Mutating a minibinder against an MmcQ/YjbR family protein

Target, an MmcQ/YjbR family DNA-binding protein from Enterobacterales: MDGKTLQAHAKRVALEMPFTEHCWPFGPEYDVFKVGGKIFMLMATVRGRLHVSLKSDPETSLLNQQIYRGVEPGYHLNKKHWISVYGTDDVTVTDLITDSWNLVVDKLPNKDQKRIRPT

Starting minibinder, 92 residues: MIKEYVEELKELLEIFIKEMFKVFFKDEEKYHQLAMIINVITKVLKDVEKGKIENLSESLEDFKDLKEEFKISNIDKLDEVMEIVYKLVKEQ

The predicted pose of the binder on its target:
Amino acid sequence: MDGKTLQAHAKRVALEMPFTEHCWPFGPEYDVFKVGGKIFMLMATVRGRLHVSLKSDPETSLLNQQIYRGVEPGYHLNKKHWISVYGTDDVTVTDLITDSWNLVVDKLPNKDQKRIRPT
Amino acid sequence: MIKEYVEELKELLEIFIKEMFKVFFKDEEKYHQLAMIINVITKVLKDVEKGKIENLSESLEDFKDLKEEFKISNIDKLDEVMEIVYKLVKEQ
Repeated sequence: MDGKTLQAHAKRVALEMPFTEHCWPFGPEYDVFKVGGKIFMLMATVRGRLHVSLKSDPETSLLNQQIYRGVEPGYHLNKKHWISVYGTDDVTVTDLITDSWNLVVDKLPNKDQKRIRPT
Repeated sequence: MIKEYVEELKELLEIFIKEMFKVFFKDEEKYHQLAMIINVITKVLKDVEKGKIENLSESLEDFKDLKEEFKISNIDKLDEVMEIVYKLVKEQ
């Protein structure tokens, strides 16, 4: 997938995730996606290679960087806890976004987790 | 009292803008970090001017989420000044 197609797909997937807020706390050039008030996806729409930055735990992050060509250490973010996706298939992008959302939700207070995952 | 810290924020803003200009073609990652910080400071200055405490609290939380991610000179000073400004606005 090219960068524009990647970001369009990622936005579509993120907005389908429950309780996702799309916002611009850092200016119009940075699309931010939150669940429970915490960021799970960030996209820089200016400069450089277009990509999608996602949370990942350190062990999973290293594995995904080895498996997938288009997965690199977090661009301009904490490289232990973030990955940046530049190009891979849409199924893999969907899975990585879902993993990031789950990772963030798993760290929320139990009350918020139950509200976000009612079933 | 608050005027002094607002001036300190403006001075830090100038420092970050100059640094962003220096790194524009040299360090793309640092450019993004500085651009995000500059936007937060600008929003804080606007919220203080208009007395919007709710927006200011949100801006501080967003900055704290980013602070742990960045290795930028003066970020601890910015954090200190922003906390003081928030406290003073809240107490008005």

The binder meets the target mainly through helices 2 and 3. They cover a loop carrying the target's Phe26, the nearby strand residue Tyr30, and another loop running from Gly74 to Lys79. The target also offers Trp82 and the positive charges of Lys34, Lys38 and Arg47. All structures and binding outcomes here are computed, not measured. Each candidate is built on the working design, the best so far, and compared with it.

Candidate 1 combines E28S, Q33N and D62E. The binder's Glu28 hydrogen-bonds to target Gly48 and Tyr75, its Gln33 to the target His76 backbone, and its Asp62 pairs with target Lys34. The candidate scores far below the starting design. No reliable pose emerges, so the three effects cannot be separated.

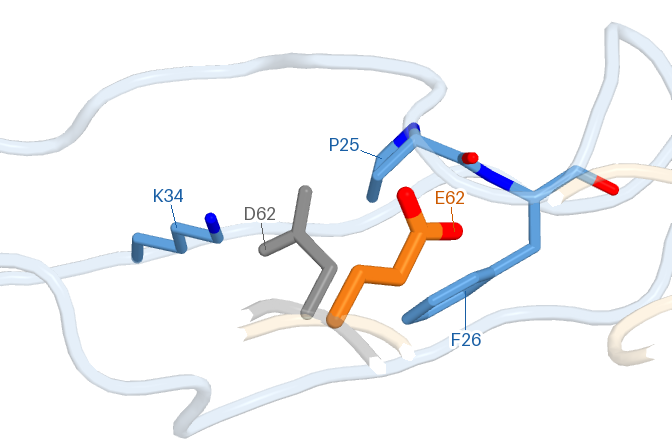
D62E overlaid on the earlier pose, with the old side chain gray, the new one orange, and target Pro25, Phe26 and Lys34 blue. Each close-up shows one of several predicted models, with close polar atoms joined by dashes; the description keeps to bonds found in a majority of the models.

Candidate 2, Y31F, removes the hydroxyl from a helix 2 tyrosine resting against target Arg47. It ranks much lower. Its placement is uncertain, but the result suggests the ring's polar tip matters.

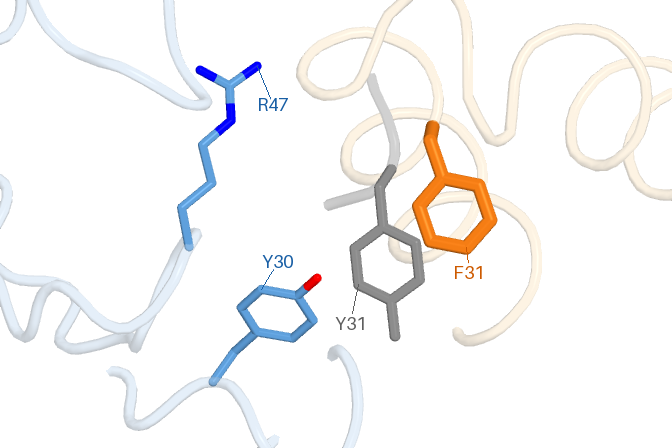
Y31F with target Tyr30 and Arg47.

Candidate 3 pairs K43L, at a helix 2 position without lasting target contact, with F70I, in a loop grazing target His76 and Leu77. It is a better predicted binder and becomes the working design. Leu43 brushes target Trp24 and Pro25, and Ile70 grazes only His76. Binder Glu58 gains a salt bridge to target Lys34, and binder Glu69 a backbone hydrogen bond to target Asn78. The benefit may be indirect, through better seating of helix 3.

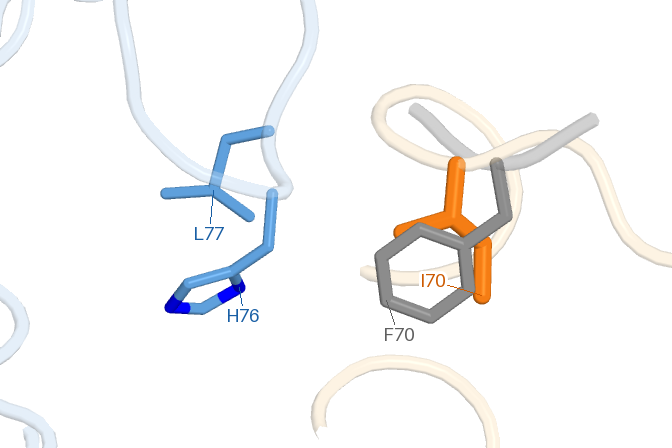
F70I with target His76 and Leu77.

Candidate 4, A35L, enlarges a helix 2 residue lying against target Tyr30. It ranks higher and is carried forward. Leu35 reaches both Tyr30 and Glu29 of the target, and binder His32 adds a backbone hydrogen bond with Tyr30, although the Glu58 salt bridge goes. Leucine probably fills space that alanine leaves open.

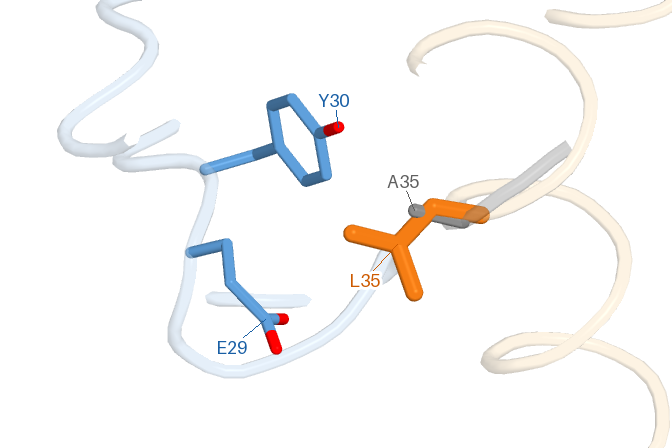
A35L with target Glu29 and Tyr30.

Candidate 5 carries F24R, E29Q and E69I. The old residues contact, respectively, target Arg47; Tyr75, His76 and Lys79; and Asn78 and Trp82. The set is predicted to destabilize the complex greatly. Arg24 finds no lasting partner, Gln29 lacks the salt bridge to target Lys79, and Ile69 reaches target Ile39 and Leu77 but drops the hydrogen bond to Trp82. The added nonpolar contact apparently cannot repay these losses.

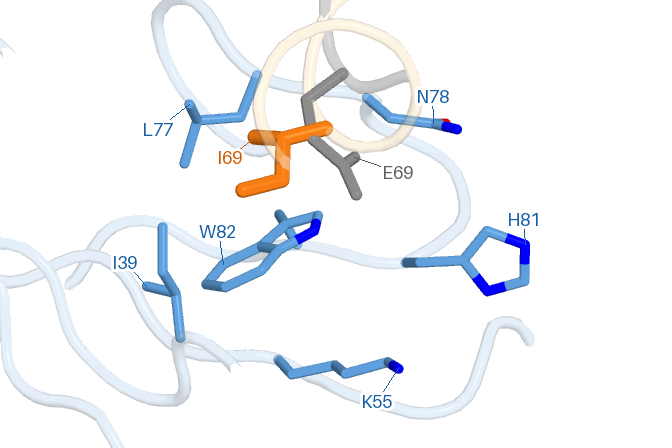
E69I with target Ile39, Leu77, Asn78 and Trp82.

Candidate 6 changes two of those positions, with E29Y and E69T, and adds V40W where valine touches target Phe26. It scores below the working design. Tyr29 hydrogen-bonds to the target Leu77 backbone, while Trp40 gains no new partner. Lost polar links to target Lys79 and Trp82, and reduced contact with Arg47, may account for the drop.

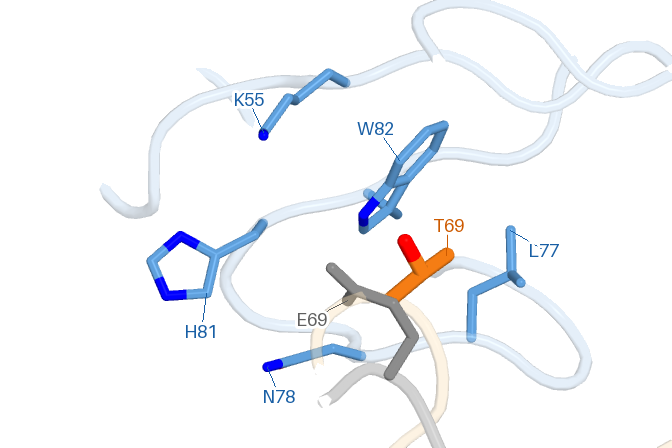
E69T with target Leu77, Asn78 and Trp82.

Candidate 7 makes L43A, D62E and I70S. Binder Leu43 and Ile70 only skim the target, while Asp62 sits against target Pro25, Phe26 and Lys34. It is a far poorer predicted binder, with no dependable pose. D62E recurs from candidate 1, hinting that side-chain length matters there, but it is not isolated.

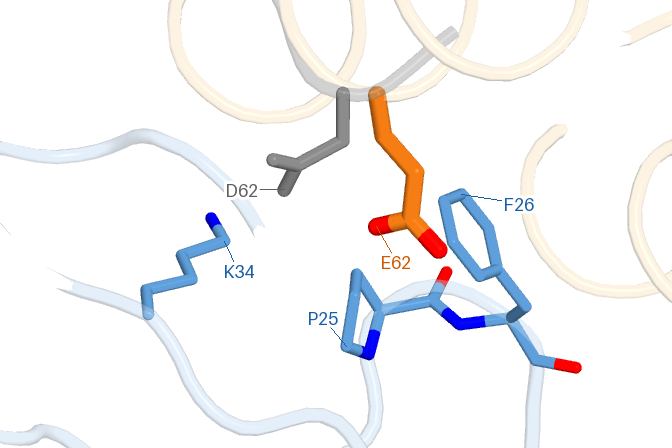
D62E overlaid on the earlier pose, with target Pro25, Phe26 and Lys34.

Candidate 8, L35D, replaces the leucine against target Glu29 and Tyr30. It ranks far lower and cannot be placed with confidence. Aspartate likely sacrifices nonpolar packing while repelling the target's glutamate.

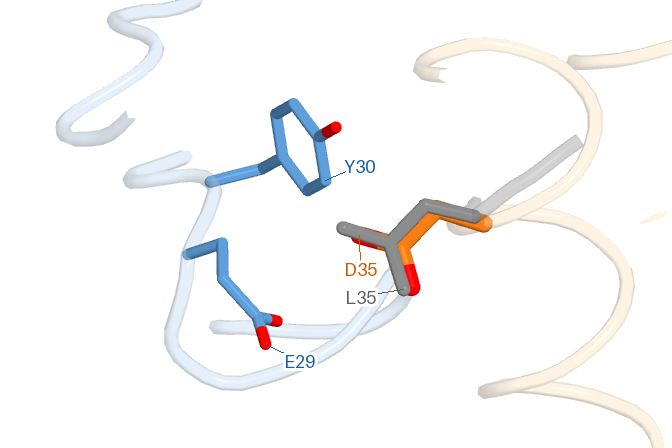
L35D overlaid on the earlier pose, with target Glu29 and Tyr30.

Candidate 9, E91N, alters a helix 4 residue outside the interface. It scores far below the working design. Asn91 also stays clear of the target, yet binder Phe24 and Tyr31 let go of target Arg47. The contacts do not explain this distant effect.

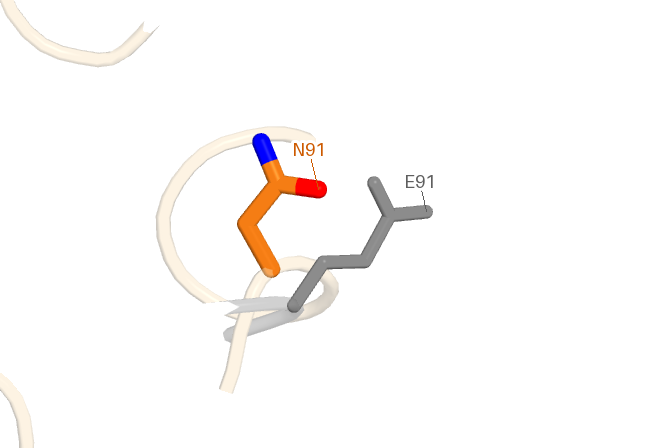
E91N, with no target residue close enough to draw.

Candidate 10 joins E29R and V40E, at the binder's salt bridge to target Lys79 and its contact with target Phe26. Predicted binding is much poorer, and the pose is unresolved. Either arginine facing a lysine or a carboxylate pressed against a phenyl ring could be responsible.

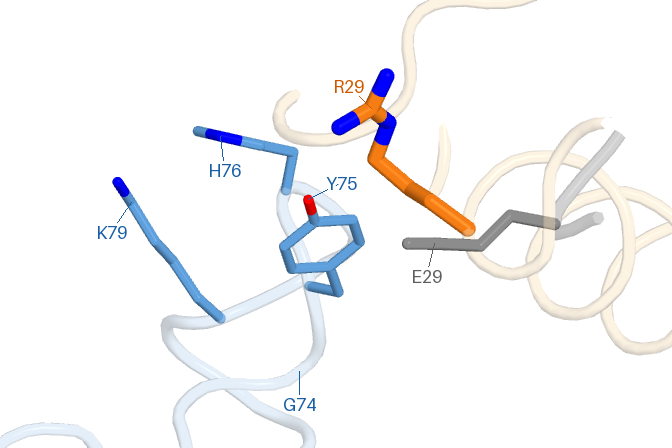
E29R with target Gly74, Tyr75, His76 and Lys79.

Candidate 11 introduces E28L, N39H and E69Q. Binder Glu28 now pairs with target Arg47 and hydrogen-bonds to Tyr75. Binder Asn39 bonds to the target's Phe26 backbone and Glu29, and binder Glu69 to target Trp82. The candidate ranks much lower. It has no trustworthy pose, plausibly because several polar anchors change together.

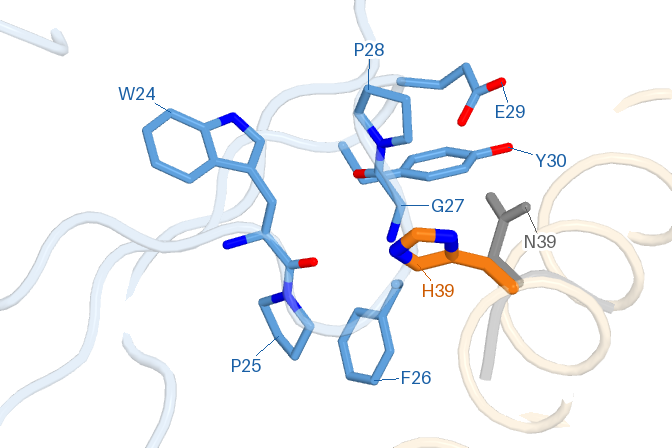
N39H overlaid on the earlier pose, with target residues Trp24 through Tyr30.

Candidate 12 places S57K and E68G in helix 3, where Ser57 has no regular partner and Glu68 grazes target Asn78. The pair is predicted to destabilize the complex strongly. Contacts at both positions are unchanged, but binder Glu29 loses target His76. Glycine may weaken the helix.

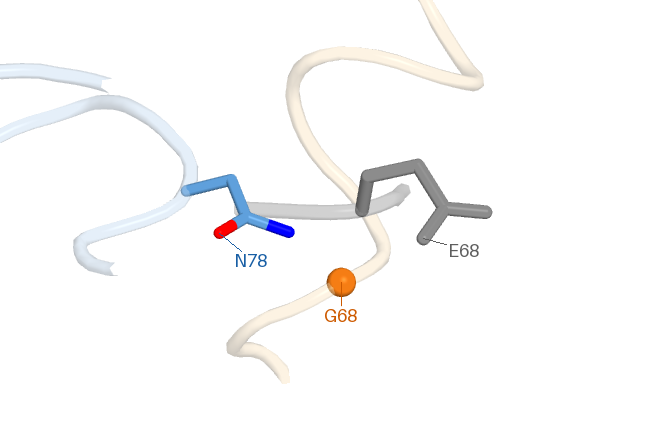
E68G with target Asn78, the old binder overlaid on the new pose.

Candidate 13 combines E29L and M36W. Binder Glu29 holds the target's Lys79 loop, and binder Met36 lies among target Phe26, Tyr30 and His76. It scores far below the working design, without a settled pose. Leucine cannot keep the salt bridge, and tryptophan may be too bulky between those rings.

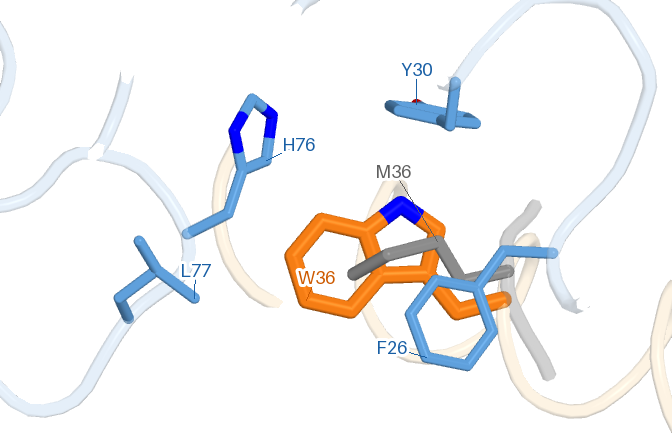
M36W with target Phe26, Tyr30, His76 and Leu77.

Candidate 14, I70L, shifts the branch point of a loop side chain lightly touching target His76. It ranks far lower and yields no reliable pose. So slight a contact does not explain so large a fall.

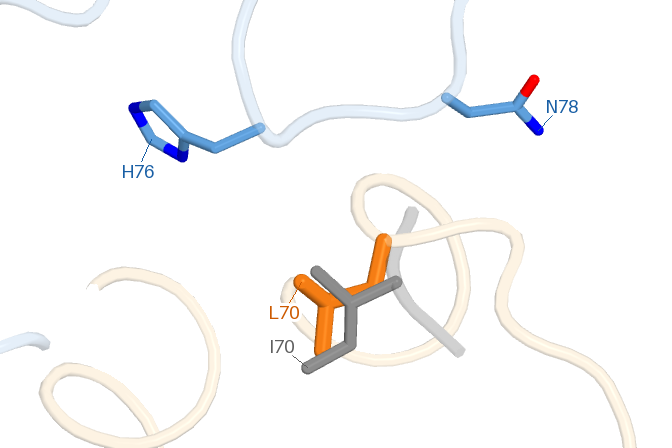
I70L overlaid on the earlier pose, with target His76 and Asn78.

Candidate 15 makes E28Q, E29Q and L35I. The glutamates pair with target Arg47 and Lys79, and the leucine covers target Glu29 and Tyr30. This is a much poorer predicted binder. Both salt bridges vanish and Ile35 scarcely reaches its partners, so charge and shape may both contribute.

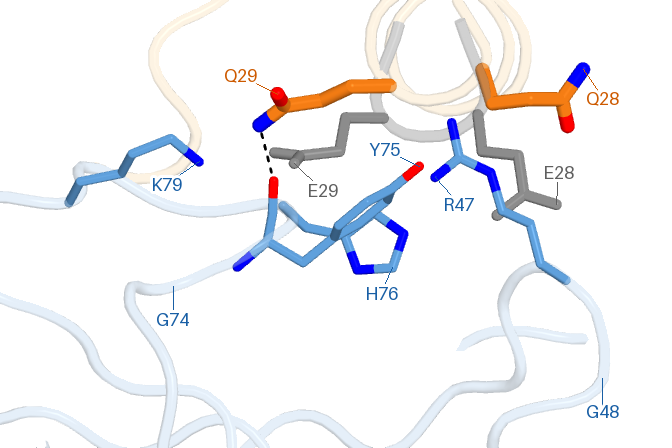
E28Q and E29Q with target Arg47, Tyr75, His76 and Lys79.

Candidate 16 carries V40L, D65Q and L66I. Binder Val40 and Leu66 touch target Phe26, and binder Asp65 pairs with target Lys38. It scores above the working design and replaces it. Leu40 and Ile66 stay on Phe26, while Gln65 trades the salt bridge for hydrogen bonds to the target's Gly37 and Ile39 backbone and packing against Lys38 and Ile39. Glutamine's reach or a closer fit around Phe26 could explain the gain.

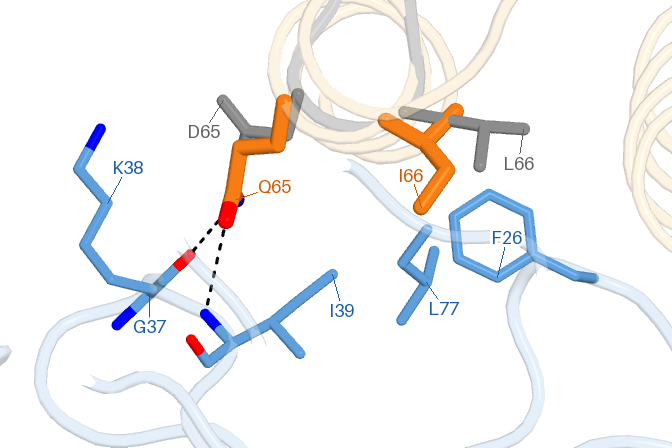
D65Q and L66I with target Phe26, Gly37, Lys38 and Ile39.

Candidate 17, H32M, replaces a helix 2 histidine that hydrogen-bonds to target Tyr30 and nestles against Val46, Tyr75 and His76. It ranks much lower. Met32 keeps the same neighbors and the backbone bond but lacks the side-chain hydrogen bond, suggesting that filling this space is not enough.

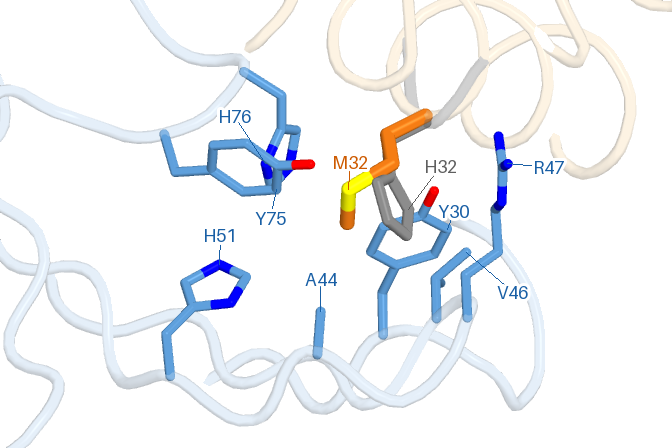
H32M with target Tyr30, Val46, Tyr75 and His76.

Candidate 18, I15F, enlarges a helix 1 residue with no persistent target contact. It is predicted to destabilize the complex greatly. Phe15 remains off the interface, but binder Phe24 loses target Arg47 and binder Glu28 its hydrogen bond to target Tyr75, even as packing on target Pro25 grows. The ring may shift the helices.

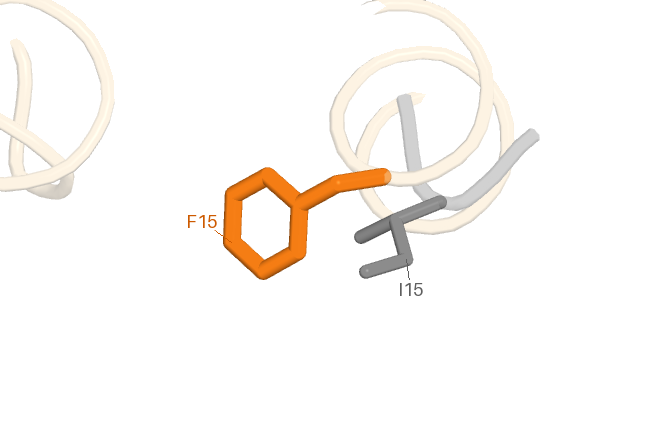
I15F, with no target residue near enough to show.

Candidate 19, I2S, changes another helix 1 residue that does not engage the target. It scores far below the working design. Ser2 gains no partner, and binder Phe24 and Tyr31 leave target Arg47 despite new contacts at target Pro25 and Lys38. Disturbed packing within the binder is a possible cause.

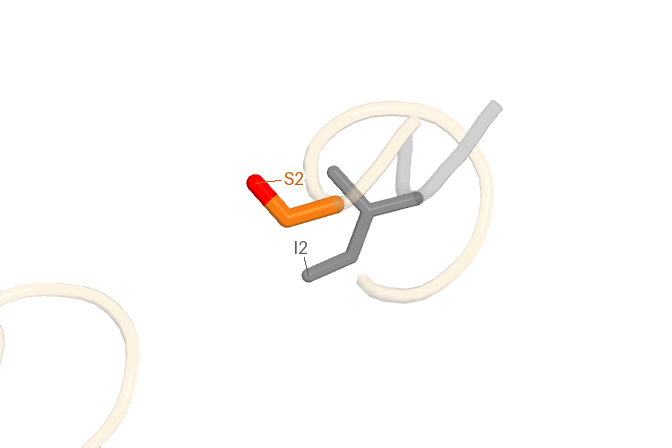
I2S, the old binder overlaid on the new pose, with no target residue in range.

Candidate 16 is the best overall and ranks far above the start, carrying A35L, V40L, K43L, D65Q, L66I and F70I.

Final sequence: MIKEYVEELKELLEIFIKEMFKVFFKDEEKYHQLLMIINLITLVLKDVEKGKIENLSESLEDFKQIKEEIKISNIDKLDEVMEIVYKLVKEQ

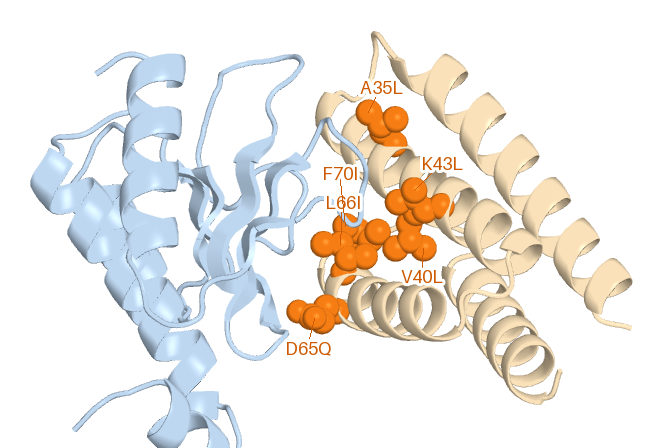
The final complex, with the target pale blue, the binder pale orange and side chains that differ from the start as orange spheres.

The predictions favor medium-sized nonpolar side chains around the target's Phe26 and Tyr30, supplied by binder Leu35, Met36, Leu40 and Ile66. Leu35 is the only gain shown by a single mutation. Leu40 and Ile66 arrive together with Gln65, and the peripheral Leu43 together with Ile70.

Around this patch they favor specific polar partners. On the binder, these are His32 for target Tyr30, Gln33 and Asn39 for the target's loop backbones, Gln65 for the target backbone at Gly37 and Ile39, and Glu69 for target Trp82. Acids at binder positions 28, 29 and 62 meet target Arg47, Lys79 and Lys34. Binder Phe24 and Tyr31 also hold Arg47, a grip that many lower-ranked candidates lose.

The predictions argue against aspartate at 35, methionine at 32 and removal of the Tyr31 hydroxyl. Less directly, since the evidence comes from combined mutations, they disfavor neutralizing the acids at 28 and 29, lengthening Asp62, and placing tryptophan or an acid on the nonpolar positions around target Phe26. Little or no target contact does not make a position safe to change: single mutations at binder positions 2, 15, 70 and 91 each sharply reduce predicted binding.